# Shaping a minibinder against a DUF1842 protein

The surface this binder covers is a set of β-strands and adjoining loops on a DUF1842 domain-containing protein from Acidiphilium. Proline, valine, alanine and tryptophan provide nonpolar patches there, among threonines and charged side chains.

Target sequence: MPAVWQRATMKDPIGFLASRAGRYSGPGVAHDTRAFTGVLIIDPPLNPANLSYRFTATATDGELLHTEIACLGRNQGDEIEIVHISNNIPGLQHFQLAQSADHDLVLHHGNLADPQSFREIVHLAFSSETTARLSYDWARPGEAIVPQSWVELVKDSP

Starting binder, 93 residues: MDEKVKKILEKVIELLDNEENELKILLFDVEDPGKPKTIKNEEDLEEVKKLIRKFIKKGGRYKIIIEGNDIRVALTLETEDGKKLLWIRIKKN

Backbone model:
Amino acid sequence: MPAVWQRATMKDPIGFLASRAGRYSGPGVAHDTRAFTGVLIIDPPLNPANLSYRFTATATDGELLHTEIACLGRNQGDEIEIVHISNNIPGLQHFQLAQSADHDLVLHHGNLADPQSFREIVHLAFSSETTARLSYDWARPGEAIVPQSWVELVKDSP
Amino acid sequence: MDEKVKKILEKVIELLDNEENELKILLFDVEDPGKPKTIKNEEDLEEVKKLIRKFIKKGGRYKIIIEGNDIRVALTLETEDGKKLLWIRIKKN
Repeated sequence: MPAVWQRATMKDPIGFLASRAGRYSGPGVAHDTRAFTGVLIIDPPLNPANLSYRFTATATDGELLHTEIACLGRNQGDEIEIVHISNNIPGLQHFQLAQSADHDLVLHHGNLADPQSFREIVHLAFSSETTARLSYDWARPGEAIVPQSWVELVKDSP
Repeated sequence: MDEKVKKILEKVIELLDNEENELKILLFDVEDPGKPKTIKNEEDLEEVKKLIRKFIKKGGRYKIIIEGNDIRVALTLETEDGKKLLWIRIKKN
């Protein structure tokens, strides 16, 4: 296990995402292998502590497969709070920032230590200022966490 | 690359040559995702096979689902012409 990954977290994940604000798009693959076009919009921050992004996956035939809104905020205790809402799962999904490197954010939902819970890892990884991958690894109760879907993204021209 | 995955992808290459199979193949340029190339002829199919062989050698992100006679494969790989996403569905007859 690489020690750098576990120790190298960015100090300001909201500030980092703010520096990447903009619209990104690209092809992706759903958990059932359907091809889609994804659009990720990282909004300008509301303030230095609060930011949101939106992601939409549309199949090649025009069917909406997934849309989600993520809100990230730093509370008064200096902790990052993350919630998602989506068209696929009712209610608020609470995520935590798990591990991050210089240009990656890893968010997890559920009790990763409990194999009988639903568990999800969302990984937003930037390979440059204009290129990224958004990926979703998850497991139903009793199953192992495996890669389920991903999208390869390029920032729209300014 | 996992040897089991390599063997599956090599089998996919073989299945692409079987005229009895139904094929749907899309090739996306990640930088221009709204205009995927639909594979319609033998020349295009040879391009697809070459991309699969390159993926076997270089690796990348993949998803493979096999449900009876319905095989679905998605691959992402770097090429000299940019990042590509190859999507393949094979229905064996």

All structures and binding effects here are model predictions, and experiments might show something different. Each variant is made from the best design so far, called the parent sequence, and is compared with it.

## Strands 2 and 3

What happens when R72K puts one positive side chain in place of another on binder strand 3? The variant ranks about the same, and the parent sequence stays. R72 hydrogen-bonds to the backbone of target D32 and rests against target T33, while lysine keeps just the T33 contact. That hydrogen bond appears to add little.

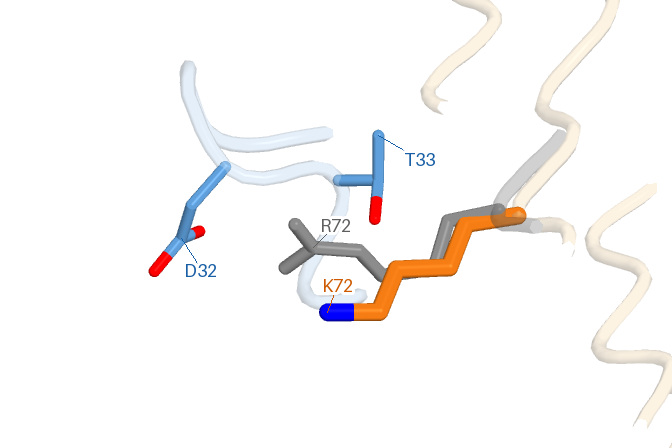
R72K beside target D32 and T33, with the old side chain in gray, the new one in orange and target residues in blue. Dashes in these pictures mark polar contacts in a single prediction; only those that persist from model to model count as bonds in the text.

How does I65K, which puts a charge on strand 2, fare? Predicted affinity is higher, and the variant becomes the parent sequence. Isoleucine touches target D32 and T33, whereas lysine touches T33. Nearby, binder K63 gains contact with target V29 and loses its hydrogen bonds to target Q148 and the P147 backbone. A positive charge may suit the neighborhood of the acidic D32, although no salt bridge appears.

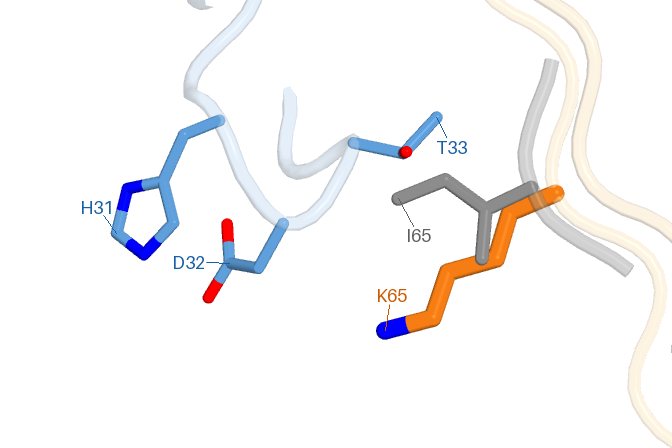
I65K with target H31, D32 and T33.

And K63R, on the same strand? It ranks worse, so lysine stays. Arginine retains lysine's contacts with target V29, H31 and W150, and adds hydrogen bonds to target Q148 and the backbones of H31 and P147. These contacts do not explain the decline, a reminder that extra hydrogen bonds need not improve a design.

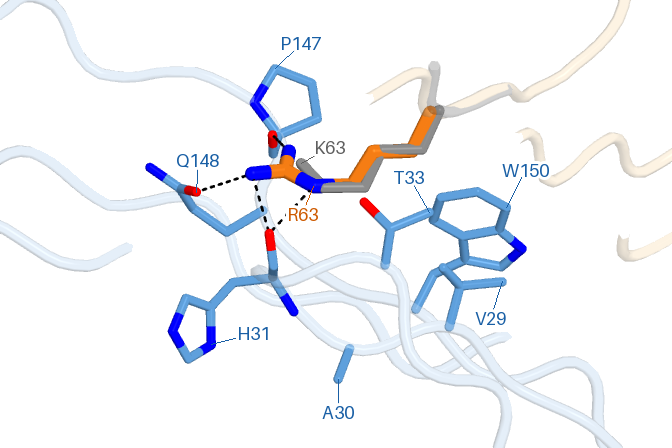
K63R among target V29, H31, P147, Q148 and W150.

## Across the binder's strands

What follows from making T76S on strand 3 together with W87R on strand 4? By the model, this variant is far less likely to bind, and it is dropped. In the parent sequence, T76 hydrogen-bonds to target W150 and lies against it and E152, while W87 covers target A35 and hydrogen-bonds to the target's T33 backbone. The variant cannot be placed reliably on the target. Both substitutions reduce nonpolar surface, which may matter, but their effects cannot be separated.

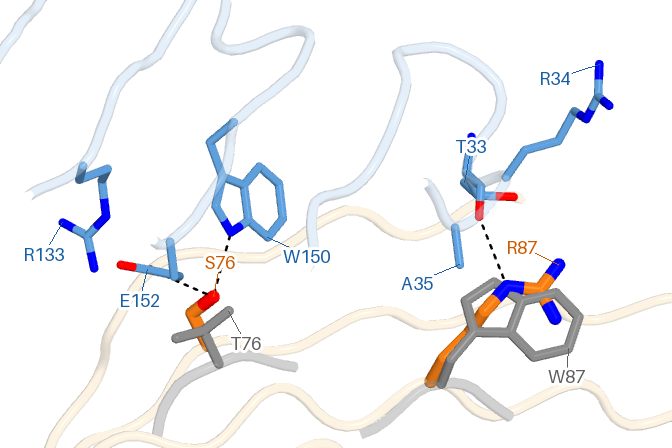
T76S and W87R with target T33, A35, W150 and E152.

What does F28M do on strand 1? The modelled interaction gets weaker, and phenylalanine is retained. Its ring spans target P27 and A35, whereas methionine reaches only P27. A broad, rigid ring probably bridges these small nonpolar residues better than a flexible chain can.

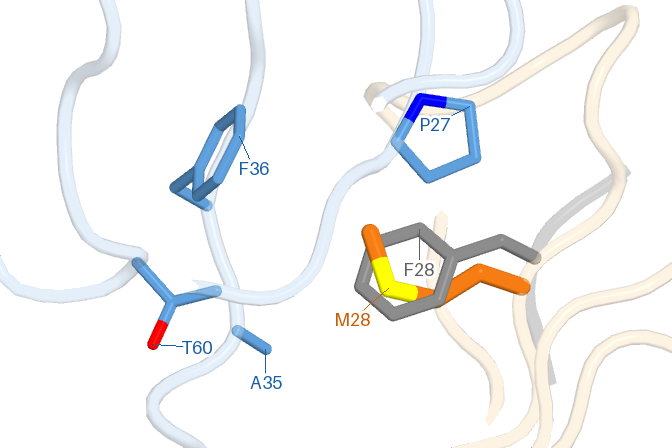
F28M near target P27, A35, F36 and T60.

What about methionine on strand 3, through T76M? This variant ranks far better and becomes the parent sequence. Methionine gives up threonine's hydrogen bond and packing with target W150 but still lies against target E152. Elsewhere, binder F28 reaches target T60 and binder K65 meets target D32, while binder L85 leaves target G28. The longer nonpolar chain may fit along the carbon stem of E152 and let the binder settle differently, though the contacts hardly account for so large a gain.

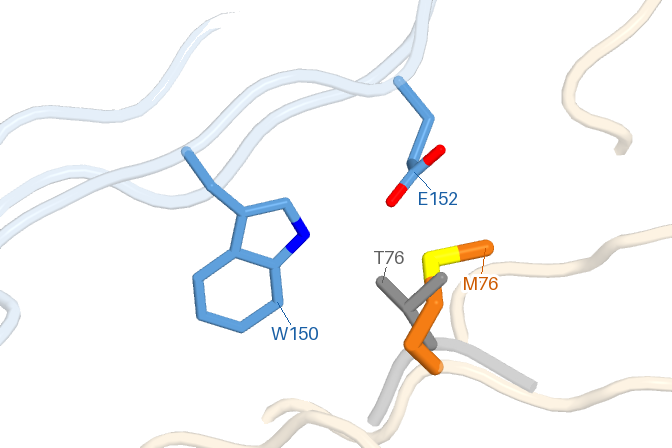
T76M beside target W150 and E152.

## Strand 4 and the approach to strand 2

How does the design respond when R61A trims a loop side chain just before strand 2? Predicted affinity is lower, so arginine remains. R61 lies against target R133 and W150, and alanine keeps only W150. Although the substitution removes a close pairing of positive charges, the packing of the long side chain seems to be worth more than any repulsion costs.

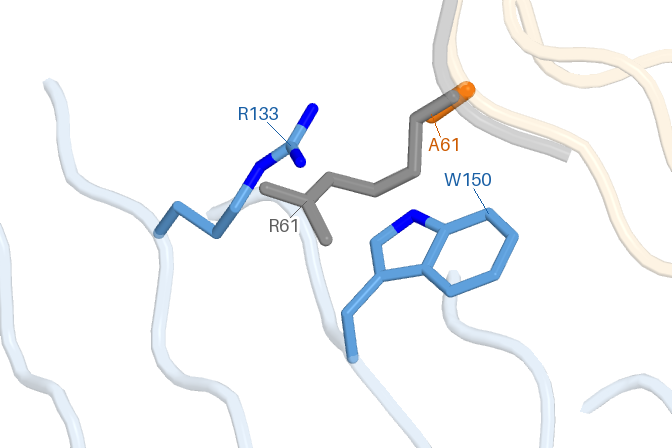
R61A with target R133 and W150.

What is the effect of L85D on strand 4? It is expected to hurt greatly and is not carried forward. Leucine sits against target P27 and V29, and with aspartate the model finds no trustworthy arrangement of the complex. The likely cause is the cost of stripping water from a charged group to press it onto a nonpolar patch.

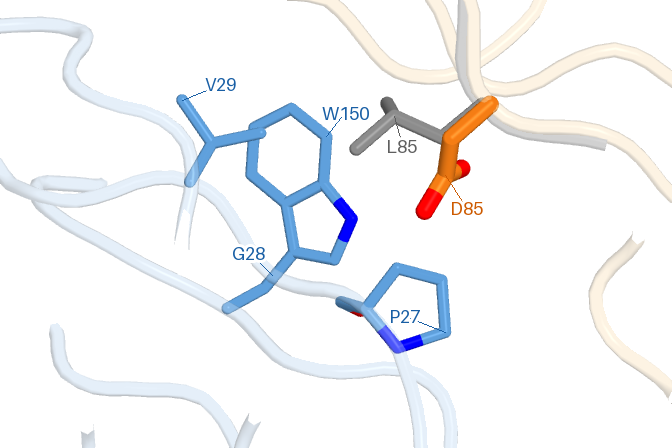
L85D, laid onto the parent sequence's pose, with target P27, G28, V29 and W150.

Where does Y62Q, on strand 2, leave the design? Its rank is essentially unchanged, and tyrosine stays. Either side chain only grazes target W150. Neighboring side chains on a strand point in opposite directions, so with binder K63 facing the target, position 62 probably faces mostly away.

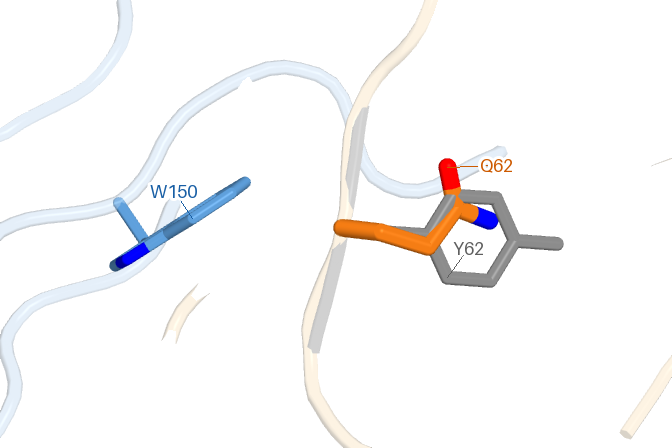
Y62Q and target W150.

## The loop after strand 1

What if P33E replaces a rigid loop residue with a flexible, acidic one? Predicted affinity holds about level, and the parent sequence is kept. Binder P33 nestles against target G26, P27 and T37, whereas glutamate merely brushes target S25, G26 and T37. Close packing at this spot seems dispensable.

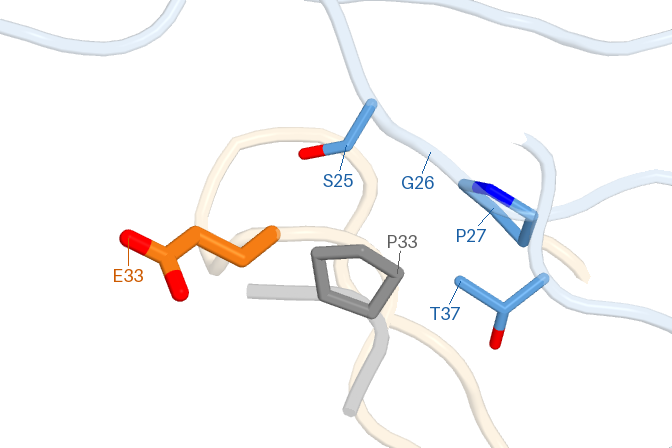
P33E alongside target S25, G26, P27 and T37.

And V30A, in the same loop? The modelled interaction is about as strong as before, so valine stays. It contacts target P27 and E152, which the smaller alanine scarcely reaches. Meanwhile, the backbone of binder P33 gains a hydrogen bond to target T37, and binder K65 loses contact with target D32. The loop may adjust enough to offset the lost packing.

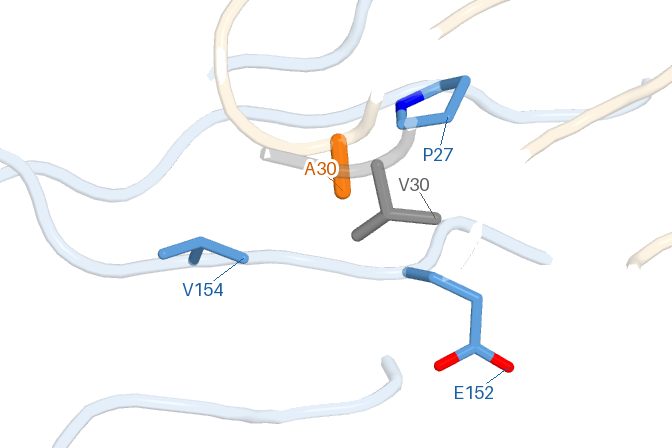
V30A near target P27, E152 and V154.

## Strands 3 and 4

What comes of M76P on strand 3? The variant ranks far worse, and methionine is kept. Proline touches target W150 instead of E152. The salt bridge from binder K83 to target E152 disappears, as do the contacts of binder F28 with target T60 and binder K65 with target D32. Gains elsewhere do not compensate: binder V30 meets target L153 and V154, and binder R61 forms a salt bridge with target D137. Proline lacks a backbone NH and restricts backbone angles, so it probably distorts the strand and shifts the interface.

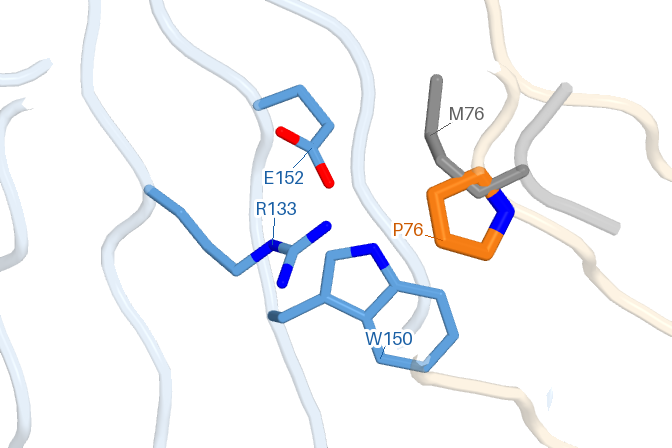
M76P with target R133, W150 and E152.

How does R72K behave now that the parent sequence carries K65 and M76? It again makes little difference to the ranking and is not adopted. As before, lysine keeps the contact with target T33 and loses the hydrogen bond to the target's D32 backbone. That bond looks optional in both backgrounds.

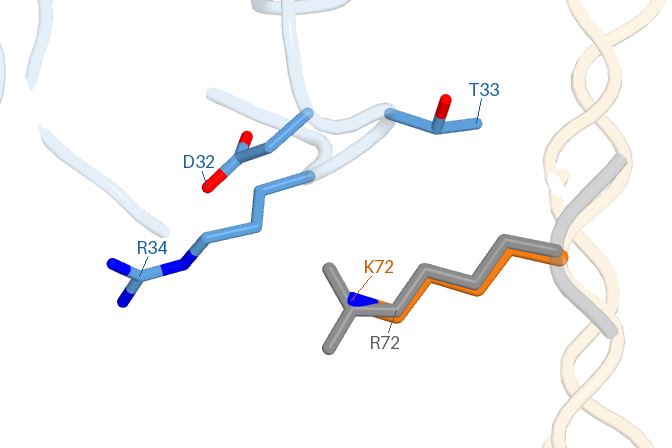
R72K next to target D32, T33 and R34.

What happens when W87L exchanges one hydrophobic residue for another on strand 4? The model makes binding far less likely, and tryptophan remains. W87 covers target A35 and hydrogen-bonds to the backbone of target T33, while the leucine variant has no dependable placement. Leucine offers neither the broad ring nor its NH, so hydrophobicity alone appears insufficient. This also suggests that losing tryptophan could have been enough to sink the earlier T76S and W87R variant.

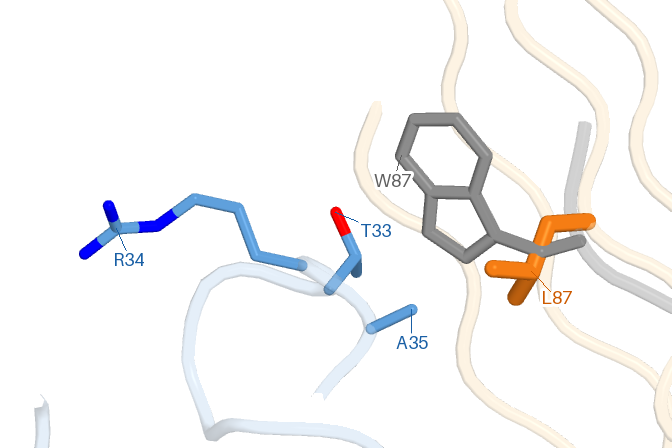
W87L with target T33, R34 and A35.

## Back to the loop after strand 1

What do the loop substitutions E31T and G34E do together? The modelled interaction gets stronger, and both enter the parent sequence. Binder position 31 only skims target V154, whether it holds glutamate or threonine. G34 has no consistent contact, but E34 rests against target T37, and binder V30 loses its contact with target E152. The new packing may help, as may moving a negative charge to another part of the loop, but neither substitution can be credited alone.

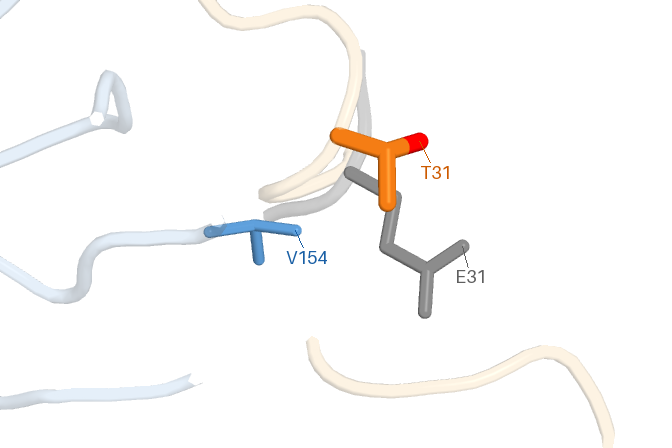
E31T beside target V154.

## The whole interface

The best design carries E31T, G34E, I65K and T76M, and it ranks far better than the starting binder.

Final sequence: MDEKVKKILEKVIELLDNEENELKILLFDVTDPEKPKTIKNEEDLEEVKKLIRKFIKKGGRYKIKIEGNDIRVALMLETEDGKKLLWIRIKKN

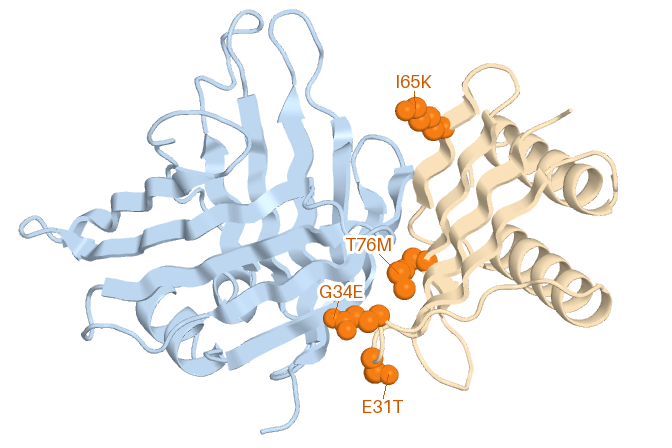
The final complex, with the target in pale blue, the binder in pale orange and side chains that differ from the start as orange spheres.

The predictions favor a binder that lays large nonpolar side chains across the target's strands. That means phenylalanine at 28 over target P27 and A35, leucine at 85 over target P27 and V29, and tryptophan at 87, covering target A35 while hydrogen-bonding to the target's T33 backbone. Methionine at 76, against target E152, gives the largest predicted gain. Binder K83 forms a salt bridge with the same glutamate, though no variant changes that lysine.

Around these positions, the model prefers long, positive side chains: arginine at 61 against target R133 and W150, lysine at 63 against target V29, H31 and W150, and lysine at 65 beside target D32. It also favors T31 and E34 as a pair in the binder's loop. Binder positions 30, 33, 62 and 72 tolerate the substitutions tried.

The predictions argue most strongly against aspartate at 85, proline at 76 and replacing the tryptophan at 87. They also caution against judging a substitution only by the hydrogen bonds it adds or the like charges it removes, since K63R and R61A are both expected to hurt.